# An antibody Fv against an orphan protein from Shewanella

Our target was an orphan protein from Shewanella: MIGTQQASTCFYLPTPPELTEKWSHLDVDATQALIELNGNHWRKVLTIMAKIVVKEQDWRQYRDRHLLKQGESIAIGANNLCREAQLHIICGKKSADDLNLDSAEFVPLDMQGTSLLKHPNKDIYLCPYLDYRQFPNIQINLLRQALGLAPLN

The starting Fv, numbered sequentially along each chain, was: VH: QVQLVQSGAEVKKPGASVKVSCKGSGYKFKFRNIHWVRQAPGQRLEWIGEIRPRNGKAKYNQKFKGRVTLTVDISASTAYMELSSLRSEDTAVYYCARPLSPLEGSEALEIWGQGTLVTVSS VL: DVVMTQSPLSLPVTPGEPASISCRSSQSLLHSDGKNDLNWYLQKPGQSPQLLIYGASNRASGVPDRFSGSGSGTDFTLKISRVEAEDVGVYYCMQSVQLPYTFGQGTKVEIK

Every structure and change in binding described here was predicted, not measured.

## CDR-H1 and CDR-L1

We begin with heavy-chain F31R / light-chain D37Y, a pair predicted to weaken binding greatly. In the parent, heavy-chain Phe31 lay against the target's Asn100, Leu101 and Asp102, while light-chain Asp37 formed a salt bridge with the target's Arg83. The variant gave up both an aromatic surface and a charge pair, and could not be placed reliably on the target. Either mutation may have been responsible, and neither was kept.

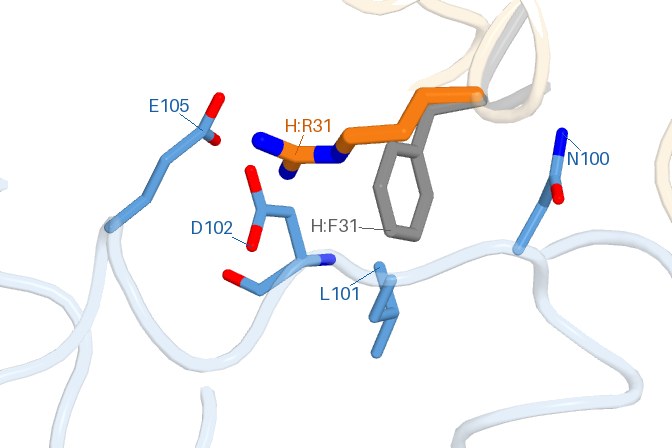
Heavy-chain F31R is laid onto the parent's pose, with the old side chain in gray, the new one in orange and target Asn100, Leu101, Asp102 and Glu105 in blue. Here and below, any dashes link polar atoms that lie close in one sampled model; the text goes by what most predictions agree on, which may be fewer bonds.

Heavy-chain R32P also underperformed in silico, by a wide margin. Arg32 had only grazed the target's Asn100, yet with proline no dependable binding pose emerged. So little contact hardly explains that. Proline restricts the backbone and lacks an amide hydrogen, so it may have distorted the loop.

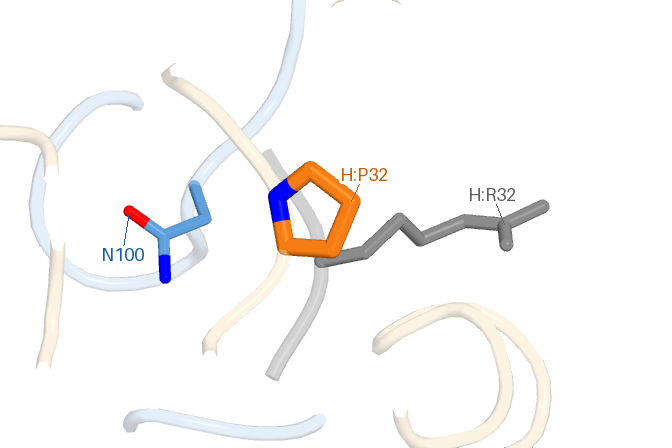
Heavy-chain R32P is shown beside target Asn100.

With light-chain H31D/S32H, the modelled interaction stayed about as strong. His31 had rested against the target's Arg83, but aspartate found no lasting partner. Position 32 exchanged a hydrogen bond to the target's Glu84 for a backbone hydrogen bond to its Gln5. Heavy-chain contacts shifted too, so gains and losses may have balanced. The starting design remained the parent.

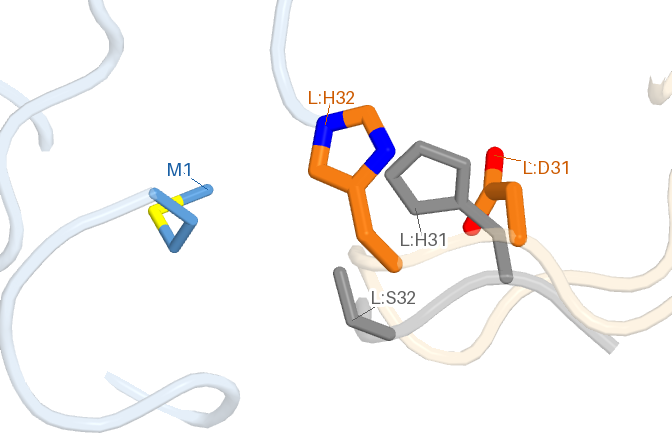
Light-chain H31D/S32H appears near target Met1, with the parent laid onto the variant's pose.

## CDR-H2 at the target's Asn79

Now consider heavy-chain R52N, which was expected to be a much weaker binder. Arg52 had lain along the target's Asn79 and donated a hydrogen bond to its backbone. Asparagine can donate hydrogen bonds too, but it is much shorter and probably could not reach. No convincing complex was found.

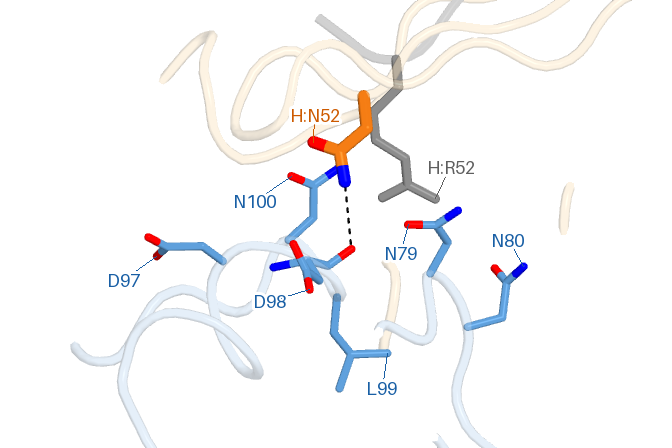
Heavy-chain R52N is shown with target Asn79, Asn80 and the stretch from Asp97 to Asn100.

Heavy-chain R52S was likewise predicted to weaken binding sharply. Again the Fv had no well-defined position on the target. A small polar group apparently could not replace arginine's reach and positive charge near the backbone of target Asn79, and Arg52 stayed.

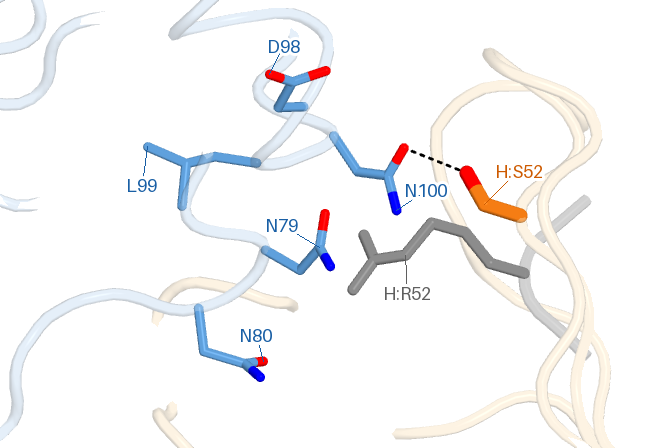
Target Asn79, Asn80, Asp98, Leu99 and Asn100 are drawn around heavy-chain R52S.

## The patches around the target's Arg83 and Asn100

The variant carrying heavy-chain G105L / light-chain H31Y outperformed the parent in silico. In CDR-H3, Gly105 had scarcely reached the target's Arg83, whereas leucine packed against both that residue and the target's Leu81. Light-chain Tyr31 kept histidine's contact with Arg83. Elsewhere, the target's Asn100 gained hydrogen bonds from heavy-chain Asn33 and Arg52 and contact with heavy-chain Pro102, while losing its backbone hydrogen bond with heavy-chain Phe31.

Added nonpolar packing is a plausible explanation, but we cannot divide the credit between the mutations. Both went into the new parent.

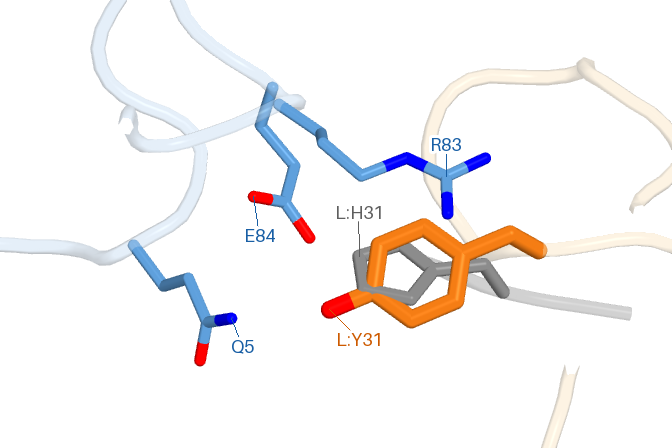
Light-chain H31Y is shown with target Gln5, Arg83 and Glu84.

Heavy-chain F31Y left predicted binding essentially unchanged. Tyrosine covered the same target residues as phenylalanine, Asn100 through Asp102. The ring seemed to do the work, with the hydroxyl adding little, and the parent kept Phe31.

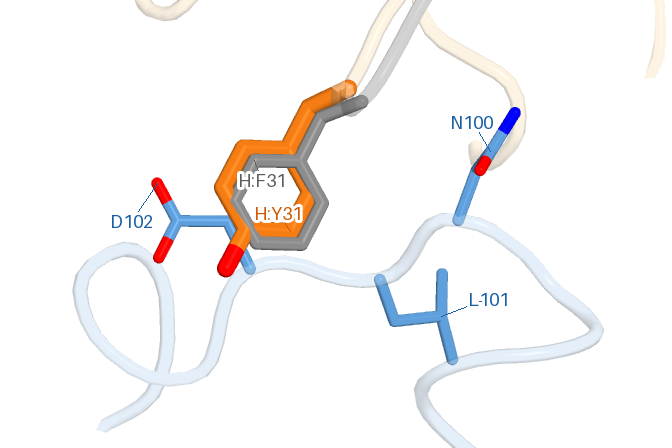
Heavy-chain F31Y sits beside target Asn100, Leu101 and Asp102.

Heavy-chain L105P performed about level with the parent in silico. Proline still touched the target's Arg83 but no longer its Leu81. Heavy-chain Leu103 traded the target's Phe106 for Ile124, and heavy-chain Phe31 lost contact with target Asn100. The Leu81 contact therefore looked dispensable, or at least replaceable. Leu105 was retained.

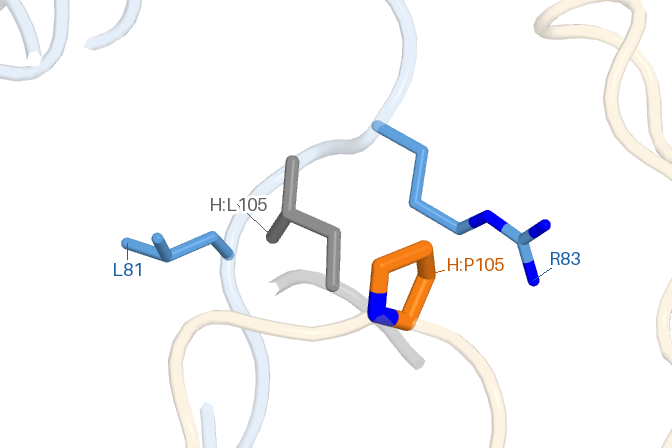
Heavy-chain L105P is shown with target Leu81 and Arg83.

## The target's stretch from Asp97 to Asp102

With heavy-chain R54N, in CDR-H2, the modelled interaction got stronger. Notice what was given up: Arg54 had formed a salt bridge with the target's Asp97. Asparagine lost that bridge but preserved a hydrogen bond to the same residue's backbone.

In the starting design, Arg54 had also been close to the target's positively charged Lys93. A short, neutral side chain may have avoided that repulsion, and had less flexibility to lose on binding. This variant became the parent.

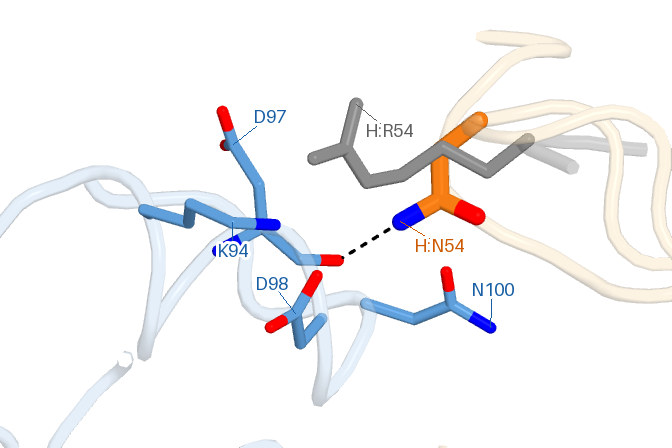
Heavy-chain R54N appears with target Lys94, Asp97, Asp98 and Asn100.

Heavy-chain F31Y was then tried in this new background, and again made no appreciable difference to predicted binding. Either ring lay against the target's Asn100, Leu101 and Asp102, and phenylalanine stayed.

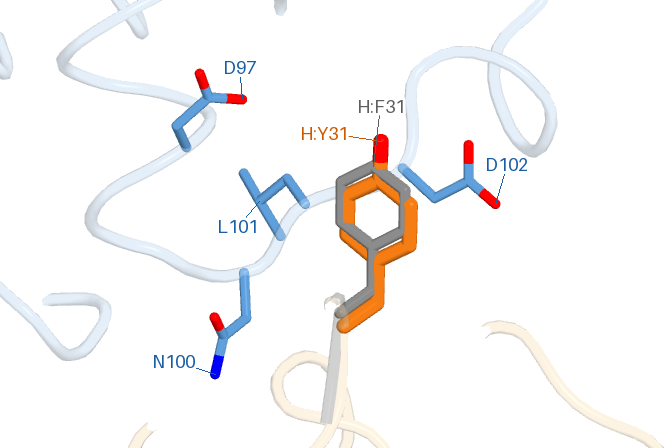
Heavy-chain F31Y is shown with target Asp97, Asn100, Leu101 and Asp102.

Heavy-chain N54K was expected to be a far weaker binder. Lysine restored a salt bridge with the target's Asp97 and packed against it, but lost the hydrogen bond to its backbone. Taken together, the three residues suggest an explanation: asparagine offered that hydrogen bond without a charge, arginine offered both, and lysine offered the charge without the bond. The backbone bond seemed the more valuable, and Asn54 was kept.

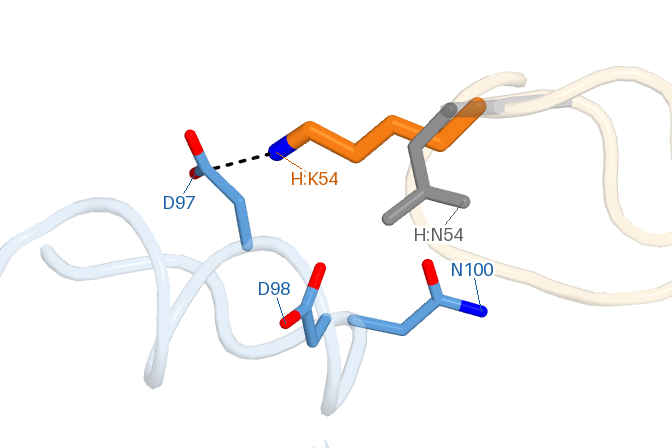
Target Asp97, Asp98 and Asn100 are drawn beside heavy-chain N54K.

## CDR-H2 and CDR-H3

Heavy-chain R52Y/P102Y underperformed heavily in silico. Tyr52 still lay against the target's Asn79, but lacked arginine's hydrogen bonds to the target backbone at Asn79 and Asp98. In CDR-H3, Pro102 had touched the target's Asn100; tyrosine instead packed against its Leu81 and Leu101 and hydrogen-bonded to its Glu105 and His119. Heavy-chain Asn55 gained a hydrogen bond to target Asp98, while heavy-chain Leu103 lost contact with target Leu101. The new contacts evidently did not make up for what was disturbed, and the parent stood.

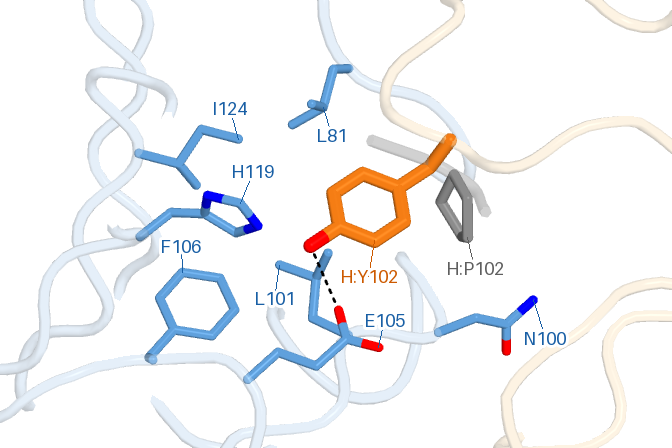
Heavy-chain P102Y is shown among target residues including Leu81, Asn100, Leu101, Glu105 and His119.

On its own, heavy-chain R52Y was predicted to weaken binding, though less severely than the pair. The ring again preserved contact with the target's Asn79 without bonding to the backbone, which pointed to those hydrogen bonds as an important part of arginine's role. The comparison also suggested that P102Y, for all its contacts, had added to the cost, at least alongside Tyr52. Arginine remained.

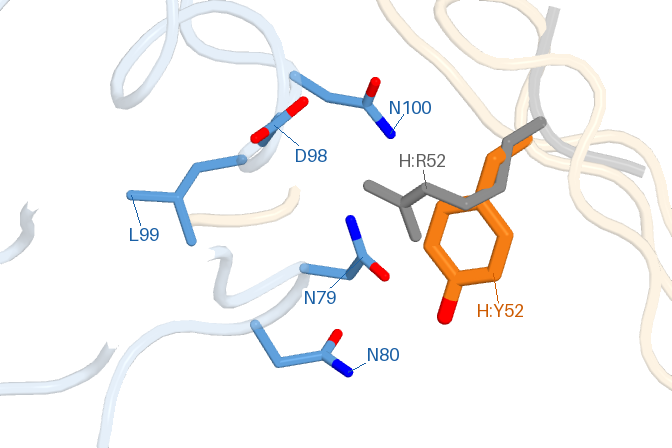
Heavy-chain R52Y appears with target Asn79, Asn80, Asp98, Leu99 and Asn100.

## CDR-L1 at the target's Arg83 and Glu84

With light-chain D33E, the modelled interaction got weaker. Asp33 had packed against the target's Arg83 and formed a salt bridge with it. Glutamate held no stable contact, and neighbouring light-chain Ser32 lost its hydrogen bond to the target's Glu84. Since the charge was unchanged, the extra methylene probably spoiled the fit. The parent kept aspartate.

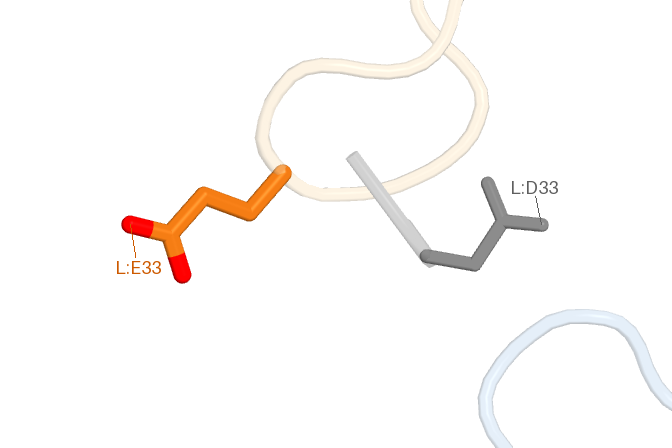
Light-chain D33E is shown with the parent laid onto the variant's pose and no target residue near enough to draw.

## Across the heavy-chain loops

Heavy-chain R32I/R52L was expected to be a much weaker binder and was not carried forward. With both arginines replaced by hydrophobic residues, no trustworthy pose was obtained. Leucine's side chain cannot bond to the target backbone at Asn79 and Asp98, which fits the other results at position 52, although R32I may have contributed as well.

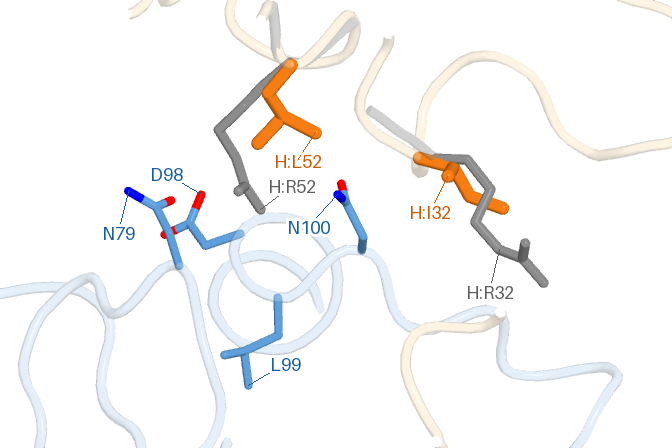
Heavy-chain R32I/R52L is laid onto the parent's pose near target Asn79, Asp98, Leu99 and Asn100.

Heavy-chain L103V, in CDR-H3, was predicted to strengthen binding. Leucine had contacted the target's Leu101, His119 and Lys122. Valine kept His119, let go of the others and met the target's Ile124. Its compact, branched side chain may have suited that surface better, although the contacts alone do not settle why. The mutation was kept.

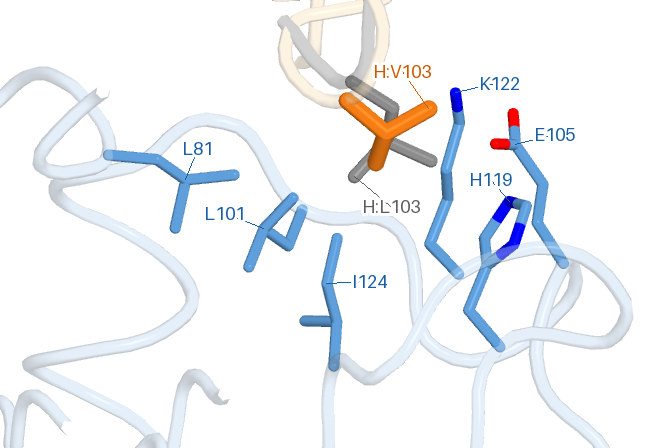
Heavy-chain L103V is shown among target residues including Leu101, His119, Lys122 and Ile124.

## The interface as a whole

The best design carried heavy-chain R54N/L103V/G105L and light-chain H31Y. It far outperformed the starting Fv in silico, and its interface was predicted with confidence.

Its sequence was: VH: QVQLVQSGAEVKKPGASVKVSCKGSGYKFKFRNIHWVRQAPGQRLEWIGEIRPNNGKAKYNQKFKGRVTLTVDISASTAYMELSSLRSEDTAVYYCARPLSPVELSEALEIWGQGTLVTVSS VL: DVVMTQSPLSLPVTPGEPASISCRSSQSLLYSDGKNDLNWYLQKPGQSPQLLIYGASNRASGVPDRFSGSGSGTDFTLKISRVEAEDVGVYYCMQSVQLPYTFGQGTKVEIK

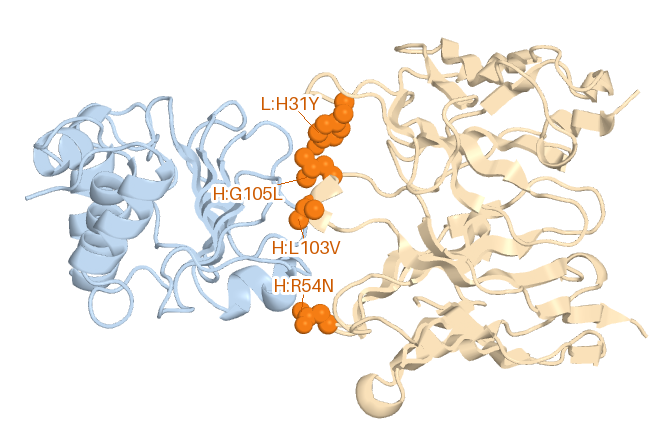
The whole complex shows the target in pale blue and the Fv in pale orange, with side chains that differ from the start as orange spheres.

So what did this target want from a binder? In CDR-H2, the predictions favored hydrogen bonds to the target's backbone, from a long arginine at heavy-chain 52 to Asn79 and Asp98, and from a neutral asparagine at heavy-chain 54 to Asp97. At heavy-chain 31, either phenylalanine or tyrosine served to cover the target's Asn100 through Asp102. At heavy-chain 103, compact valine was preferred against the target's His119 and Ile124.

Around the target's Arg83, the favored design placed short acidic side chains at light-chain 33 and 37. It combined these with tyrosine at light-chain 31 and leucine at heavy-chain 105, where proline did about as well.

The predictions argued against replacing heavy-chain Arg52, placing a positive charge at heavy-chain 54, putting proline at heavy-chain 32 or lengthening light-chain Asp33. Heavy-chain F31R, R32I and P102Y and light-chain D37Y also warrant caution, though each was seen only in a pair.